Biochemist: The target is a bacterial transposase IS110-like N-terminal domain-containing protein.

Target sequence: MNFGPVAGIDVSKSFSDMCILSPDNQIFAQTKIYHDSTSMKHAEALLKKAADAFGSRPAVVMEATSHYHLSLFQFFSDCGYDVLVVNPLQSSSMKDFSI

Starting minibinder: MSRRRAGGYSIEELIEIFREMYAQNPQEAMIETVRRNITGYEILVEEARAEGDPANLARAQRRLAFMQERLALLESGAITVEEHRRANIEDAAQ

Folding the sequences together gives this model.
Amino acid sequence: MNFGPVAGIDVSKSFSDMCILSPDNQIFAQTKIYHDSTSMKHAEALLKKAADAFGSRPAVVMEATSHYHLSLFQFFSDCGYDVLVVNPLQSSSMKDFSI
Amino acid sequence: MSRRRAGGYSIEELIEIFREMYAQNPQEAMIETVRRNITGYEILVEEARAEGDPANLARAQRRLAFMQERLALLESGAITVEEHRRANIEDAAQ
């Protein structure tokens, strides 16, 4: 089952790495994001190119990294992308489903 | 087990997690995202308070309150993921 393009962001304190995968899981674009306006606008320009190429806006996914991911979350959410933030790797082997 | 146990998820792993979560329940995936961001803003509030930076503190407190209100709307079903996305665009235009 194919989805539209998806961008994964590997968040760090000083910078992040973004990779956009095509719906067929081929690398469409990669960039570093230095958590400033210029680099975030460049990253968004790449997301727009992917949207034009594949006919749907990429989703954005990143790992929760203390608070360092929040500026990226806010920027891409403000631009209208669906942004998911996932848990860091769990130290426990328990994979319980909580309600 | 993940190939990057010590360093977190790879980008490929993140994208696979997105596909699994979003396919199952996009509303729940967004609720969890907002919950995780609330934790992040709570940390940022405490850091801003400790540093004595009133502008950063006020900004962090506004973002925390905003996320808490959005969480309530998402959890109750009062807004969908699509409405949440549109509201973000509208708020950014102000």

All structures and binding effects discussed here are computed, not measured.

Binder Y9 contacts target E63, V86 and L89, binder I11 contacts target G8, D10, D17 and C19, and binder I89 meets target G80. Is Y9->F + I11->H + I89->Q predicted to improve on the parent sequence?

Structural biologist: No, a step backward. The binder shifts, F9 lacks tyrosine's hydrogen bond with target E63, H11 bonds to target D17's backbone, and Q89 makes little contact. No single mutation can be blamed.

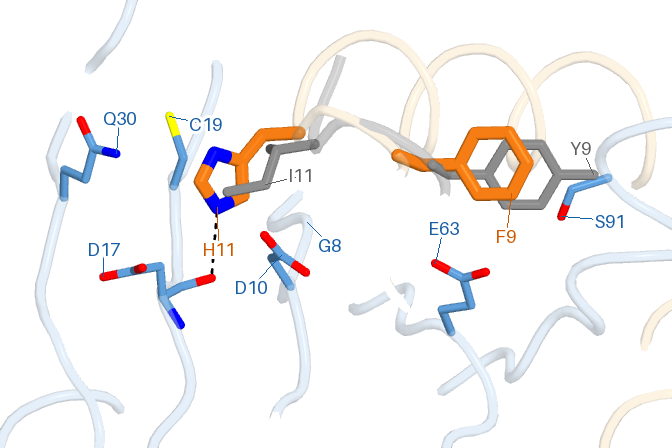
I11->H and Y9->F near target D17 and E63, with old side chains gray, new ones orange and target residues blue. These views use one predicted model apiece and draw its polar contacts as dashes; the discussion ignores those that don't recur across predictions.

Biochemist: Binder P54, in helix 3, has no stable target contact. Evaluate P54->A: better, worse or equivalent?

Structural biologist: Equivalent, by prediction. Alanine doesn't engage the target either, which probably explains it.

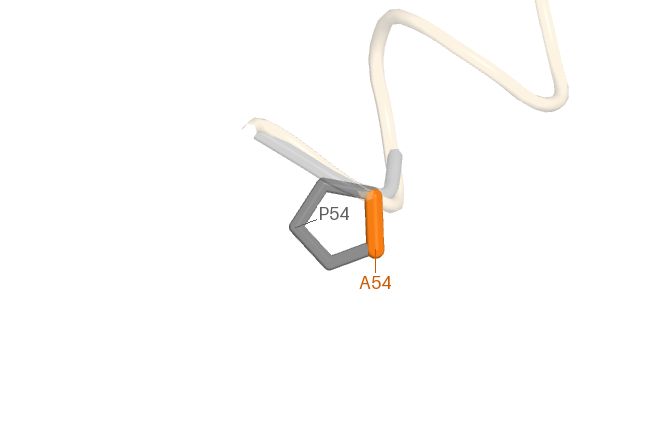
P54->A, with no target residue close enough to draw.

Biochemist: Binder A23 touches target F3, binder R63 hydrogen-bonds to target Q74, and binder I89 meets target G80. Briefly: A23->Y + R63->Q + I89->G and binding?

Structural biologist: Predicted to impair it. Q63 loses contact, while Y23 and G89 only graze the target. Any of these losses could contribute.

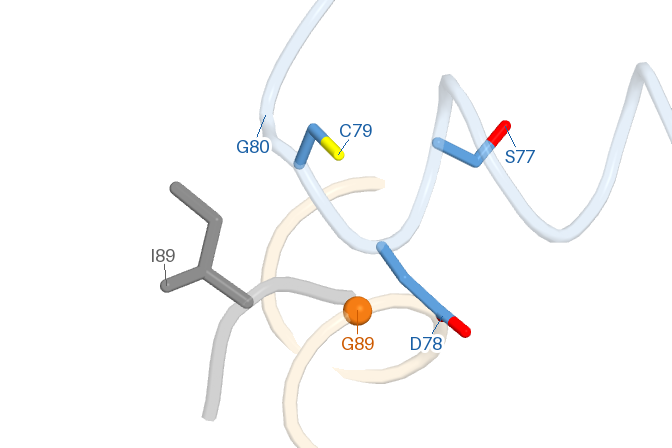
I89->G beside target S77, D78, C79 and G80.

Biochemist: In helix 1, binder L14 and F18 cover target strand residues including V6, V61 and M62. In helix 2, binder T33 bonds to target V85's backbone. With L14->A + F18->G + T33->M, does the binder hold on differently?

Structural biologist: Yes, its predicted hold is far weaker, and no reliable pose emerges. Stripping two large hydrophobic side chains may hollow out the interface, though methionine could also interfere.

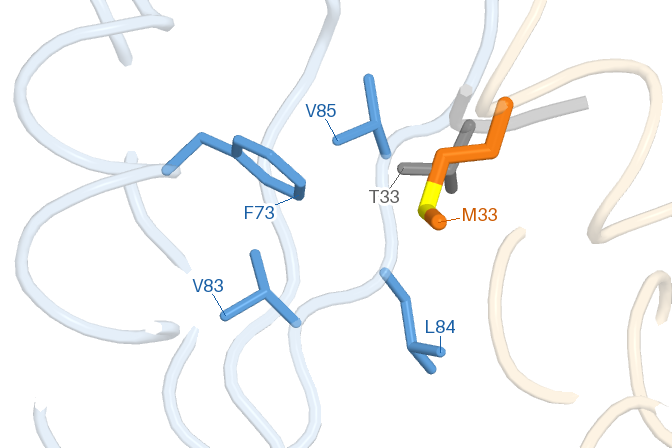
T33->M near target F73, V83, L84 and V85.

Biochemist: Binder E20, in helix 1, lacks a steady target partner. How does binding shift with E20->R?

Structural biologist: It doesn't appreciably, in the model. Arginine finds no partner either, and the contacts lost elsewhere seem to cost little.

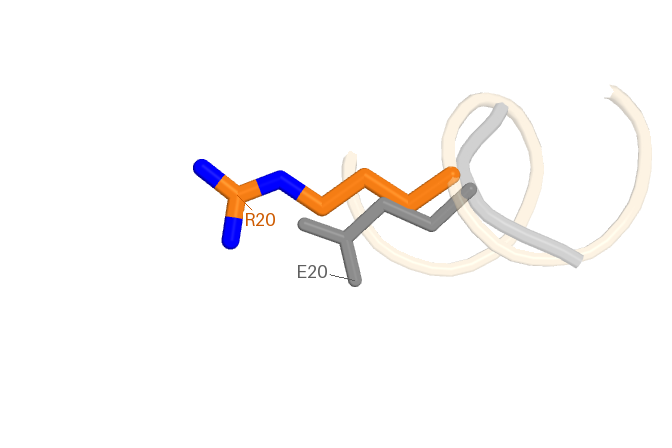
E20->R, with no target residue within drawing range.

Biochemist: Binder L44, in helix 2, rests against target H67. Is the L44->M mutant an improvement?

Structural biologist: No, it is predicted to be roughly equal. Methionine keeps target H67 and adds L70, so either hydrophobic side chain seems to serve.

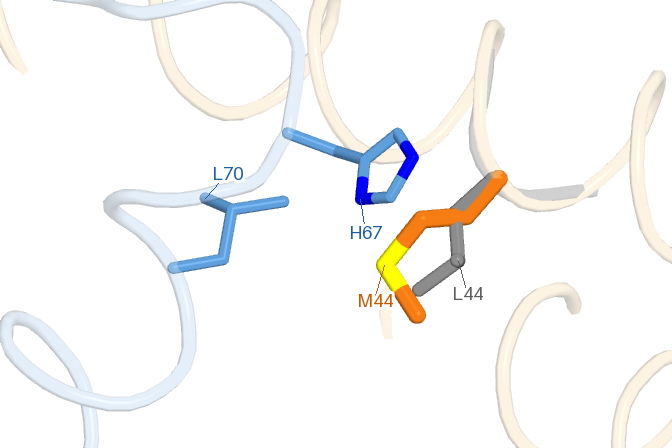
L44->M beside target H67 and L70.

Biochemist: Binder R19, in helix 1, lies against target F3 and hydrogen-bonds to N25. Evaluate R19->G.

Structural biologist: A worse binder, by prediction. Glycine hardly reaches target F3, so lost packing may matter, and its flexibility could also loosen the helix.

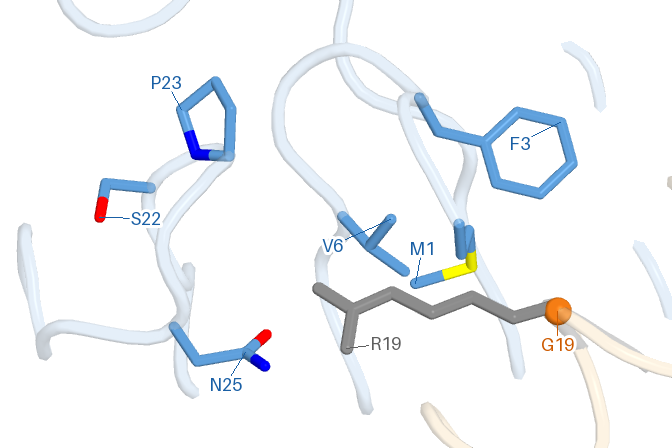
R19->G near target F3, V6 and N25.

Biochemist: Binder M30, in helix 2, only brushes target V83 and L84. M30->W and binding?

Structural biologist: Predicted to improve it, so this becomes the parent sequence. Tryptophan settles against target D82 and L84. The binder shifts, gaining contacts with target G4, V6 and L21 while its Y9 leaves target E63. The benefit could come from the larger ring or the new pose.

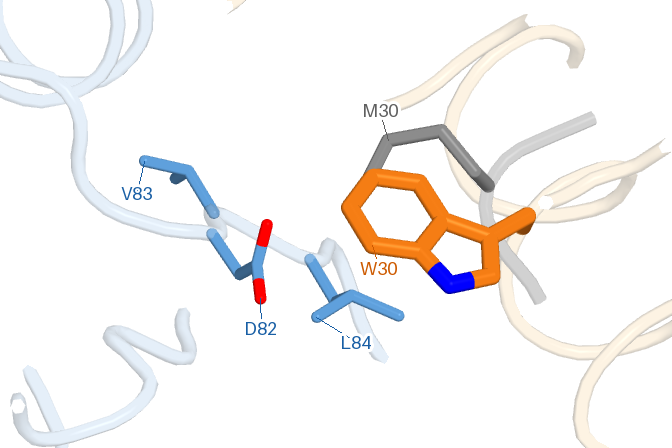
M30->W beside target D82, V83 and L84.

Biochemist: Binder E20 still has no stable contact. Does E20->R change this parent's hold?

Structural biologist: Not really; the predicted hold is as before. Arginine merely skims target F97, apparently too lightly to matter.

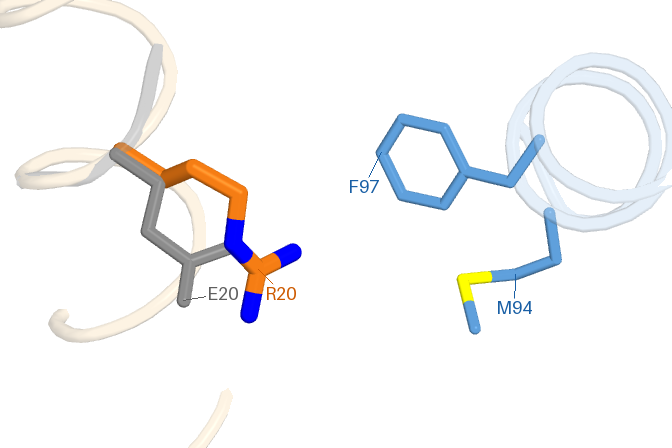
E20->R near target M94 and F97.

Biochemist: Binder loop residue A6 has no steady contact. Binder F18 sits among target F3, V6, A59, V61, L84 and V86, and binder G40 grazes target S66, H67 and L70. How does binding shift with A6->E + F18->Y + G40->P?

Structural biologist: Upward, in the prediction, and all three join the parent sequence. E6 brushes target L89, Y18 retains target V6, A59, V61 and L84, and P40, in helix 2, meets target F73. The pose moves, returning binder Y9 to target E63. Proline's nonpolar ring may suit that phenylalanine, but its contribution isn't isolated.

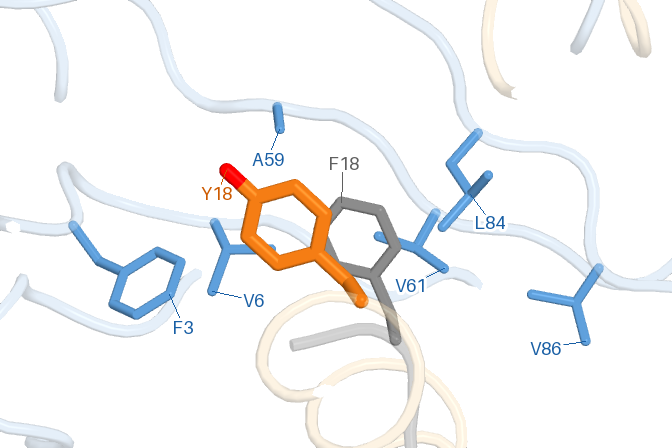
F18->Y among target V6, A59, V61 and L84.

Biochemist: Binder R5 grazes target S91, binder Y9 contacts target E63, V86 and L89, and binder T33 touches target L84. Does R5->M + Y9->N + T33->R improve on the parent sequence?

Structural biologist: No, a large predicted step backward. M5 has no stable contact, N9 hydrogen-bonds to target E63 and S91, and R33 forms a salt bridge with target D82. These polar gains may not repay the lost aromatic packing, though the mutations' effects can't be separated.

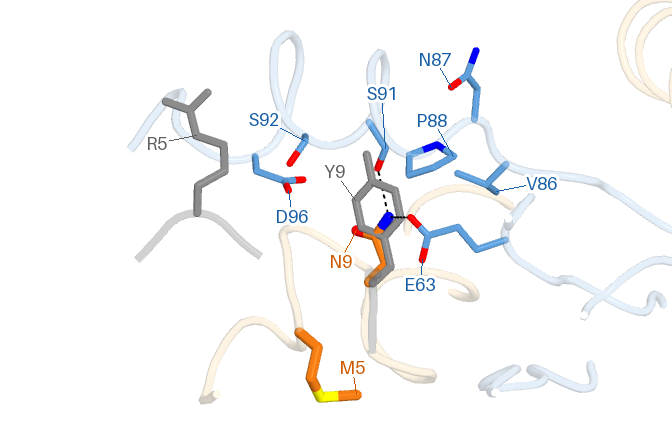
Y9->N and R5->M near target E63, V86 and S91.

Biochemist: Binder E47, in helix 2, lightly touches target H67 and L70. Evaluate E47->R.

Structural biologist: Equivalent in predicted binding. Arginine touches the same pair just as lightly, suggesting charge matters little here.

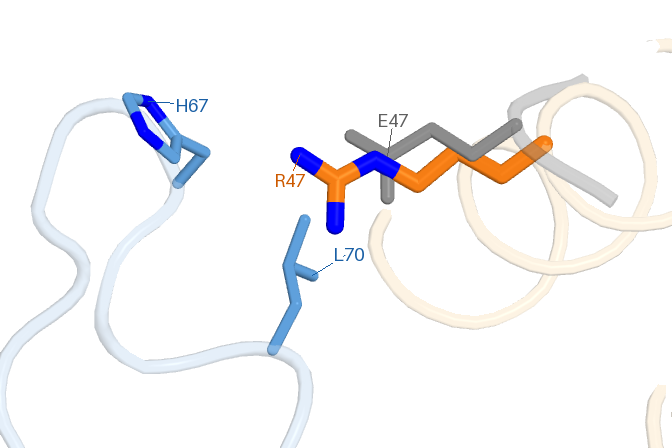
E47->R beside target H67 and L70.

Biochemist: Binder W30 now leans only on target D82. W30->M and binding?

Structural biologist: Predicted to improve it, so methionine returns to the parent sequence. It scarcely reaches target D82, but binder I15 gains target A7, and binder R19 gains target V6 and S22. Tryptophan's value apparently depends on context: after the intervening mutations, less bulk may let helix 1 seat better.

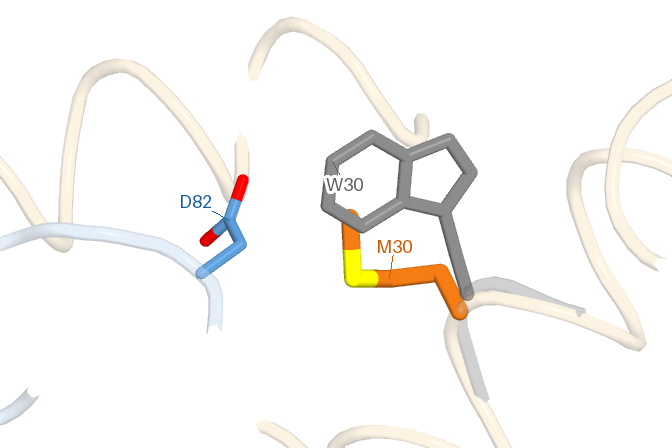
W30->M beside target D82.

Biochemist: Binder R19 now lies against target F3 and V6 and hydrogen-bonds to G4, S22 and N25. Does the R19->V mutant hold on differently?

Structural biologist: Not really, by prediction, so arginine stays. Valine loses the hydrogen bonds but keeps target F3, which binder Y22 also picks up. Given glycine's result, covering F3 may matter more than those bonds.

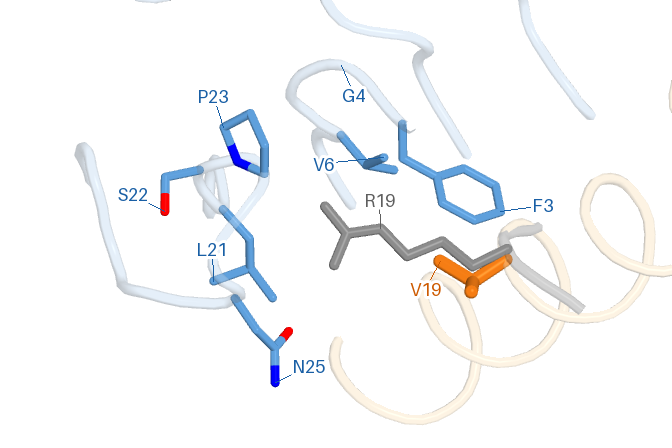
R19->V near target F3, G4, S22 and N25.

Biochemist: Binder R19 has those same partners, binder R5 pairs with target D10 and bonds to V11's backbone, and binder R36 bonds to target V85's backbone. How does binding shift with R5->K + R19->E + R36->I?

Structural biologist: Sharply downward, in the model, and the pose changes. K5 keeps the salt bridge, E19 only grazes target F3 and N25, and I36 contacts target V85, V86 and N87 without the hydrogen bond. Losses at binder positions 19 and 36 are both plausible causes.

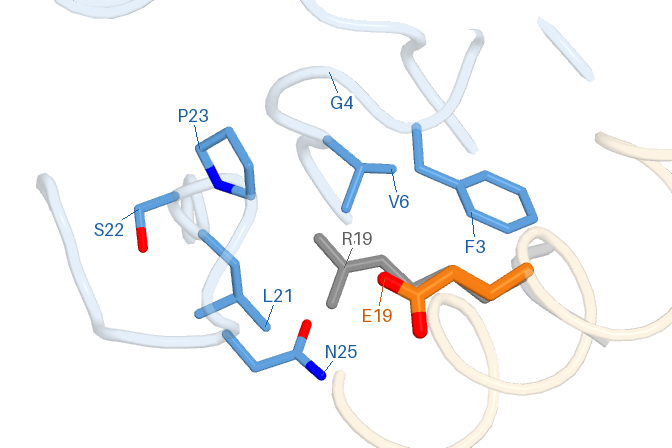
R19->E near target F3, V6 and N25.

Biochemist: Binder R36, in helix 2, rests on target V85 as well as bonding to its backbone. Is R36->M alone an improvement?

Structural biologist: No, a large step backward in predicted binding. Methionine touches target N87 instead, the binder shifts, and its R19 loses target V6 and S22. Binder T33 picks up a bond to target V85, apparently without compensating. Arginine's hydrogen-bonding tip, which methionine and isoleucine lack, probably anchors the pose.

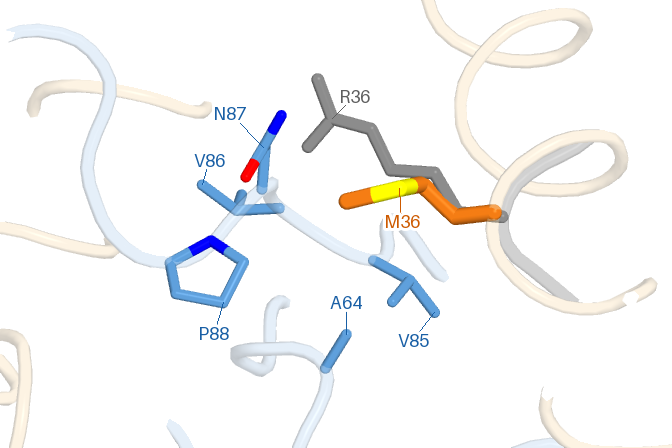
R36->M near target V85, V86 and N87, with the old binder laid onto the new pose.

Biochemist: Which design is best overall?

Structural biologist: The one carrying A6->E + F18->Y + G40->P, predicted to bind far better than the start.

Final sequence: MSRRREGGYSIEELIEIYREMYAQNPQEAMIETVRRNITPYEILVEEARAEGDPANLARAQRRLAFMQERLALLESGAITVEEHRRANIEDAAQ

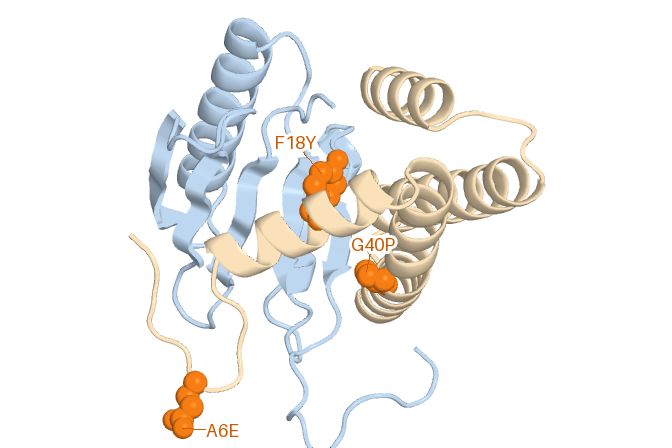
The final complex, with the target pale blue, the binder pale orange and side chains that differ from the start as orange spheres.

Biochemist: What does this target want from a binder?

Structural biologist: The predictions favor hydrophobic and aromatic side chains over the target's strands, supplied by binder Y9, I11, L14, I15 and Y18, though none is tested alone. They favor arginine at binder position 36, bonding to target V85's backbone, and a side chain at 19 that covers target F3, whether arginine or valine. In the final pose, binder P40, Y41 and L44 gather around target F73, and methionine is preferred to tryptophan at binder position 30.

Binder positions 20, 44, 47 and 54 tolerate the mutations tried. The predictions argue against glycine at 19 and methionine at 36 and, less directly, against shrinking the hydrophobic residues over the strands or trading them for polar ones.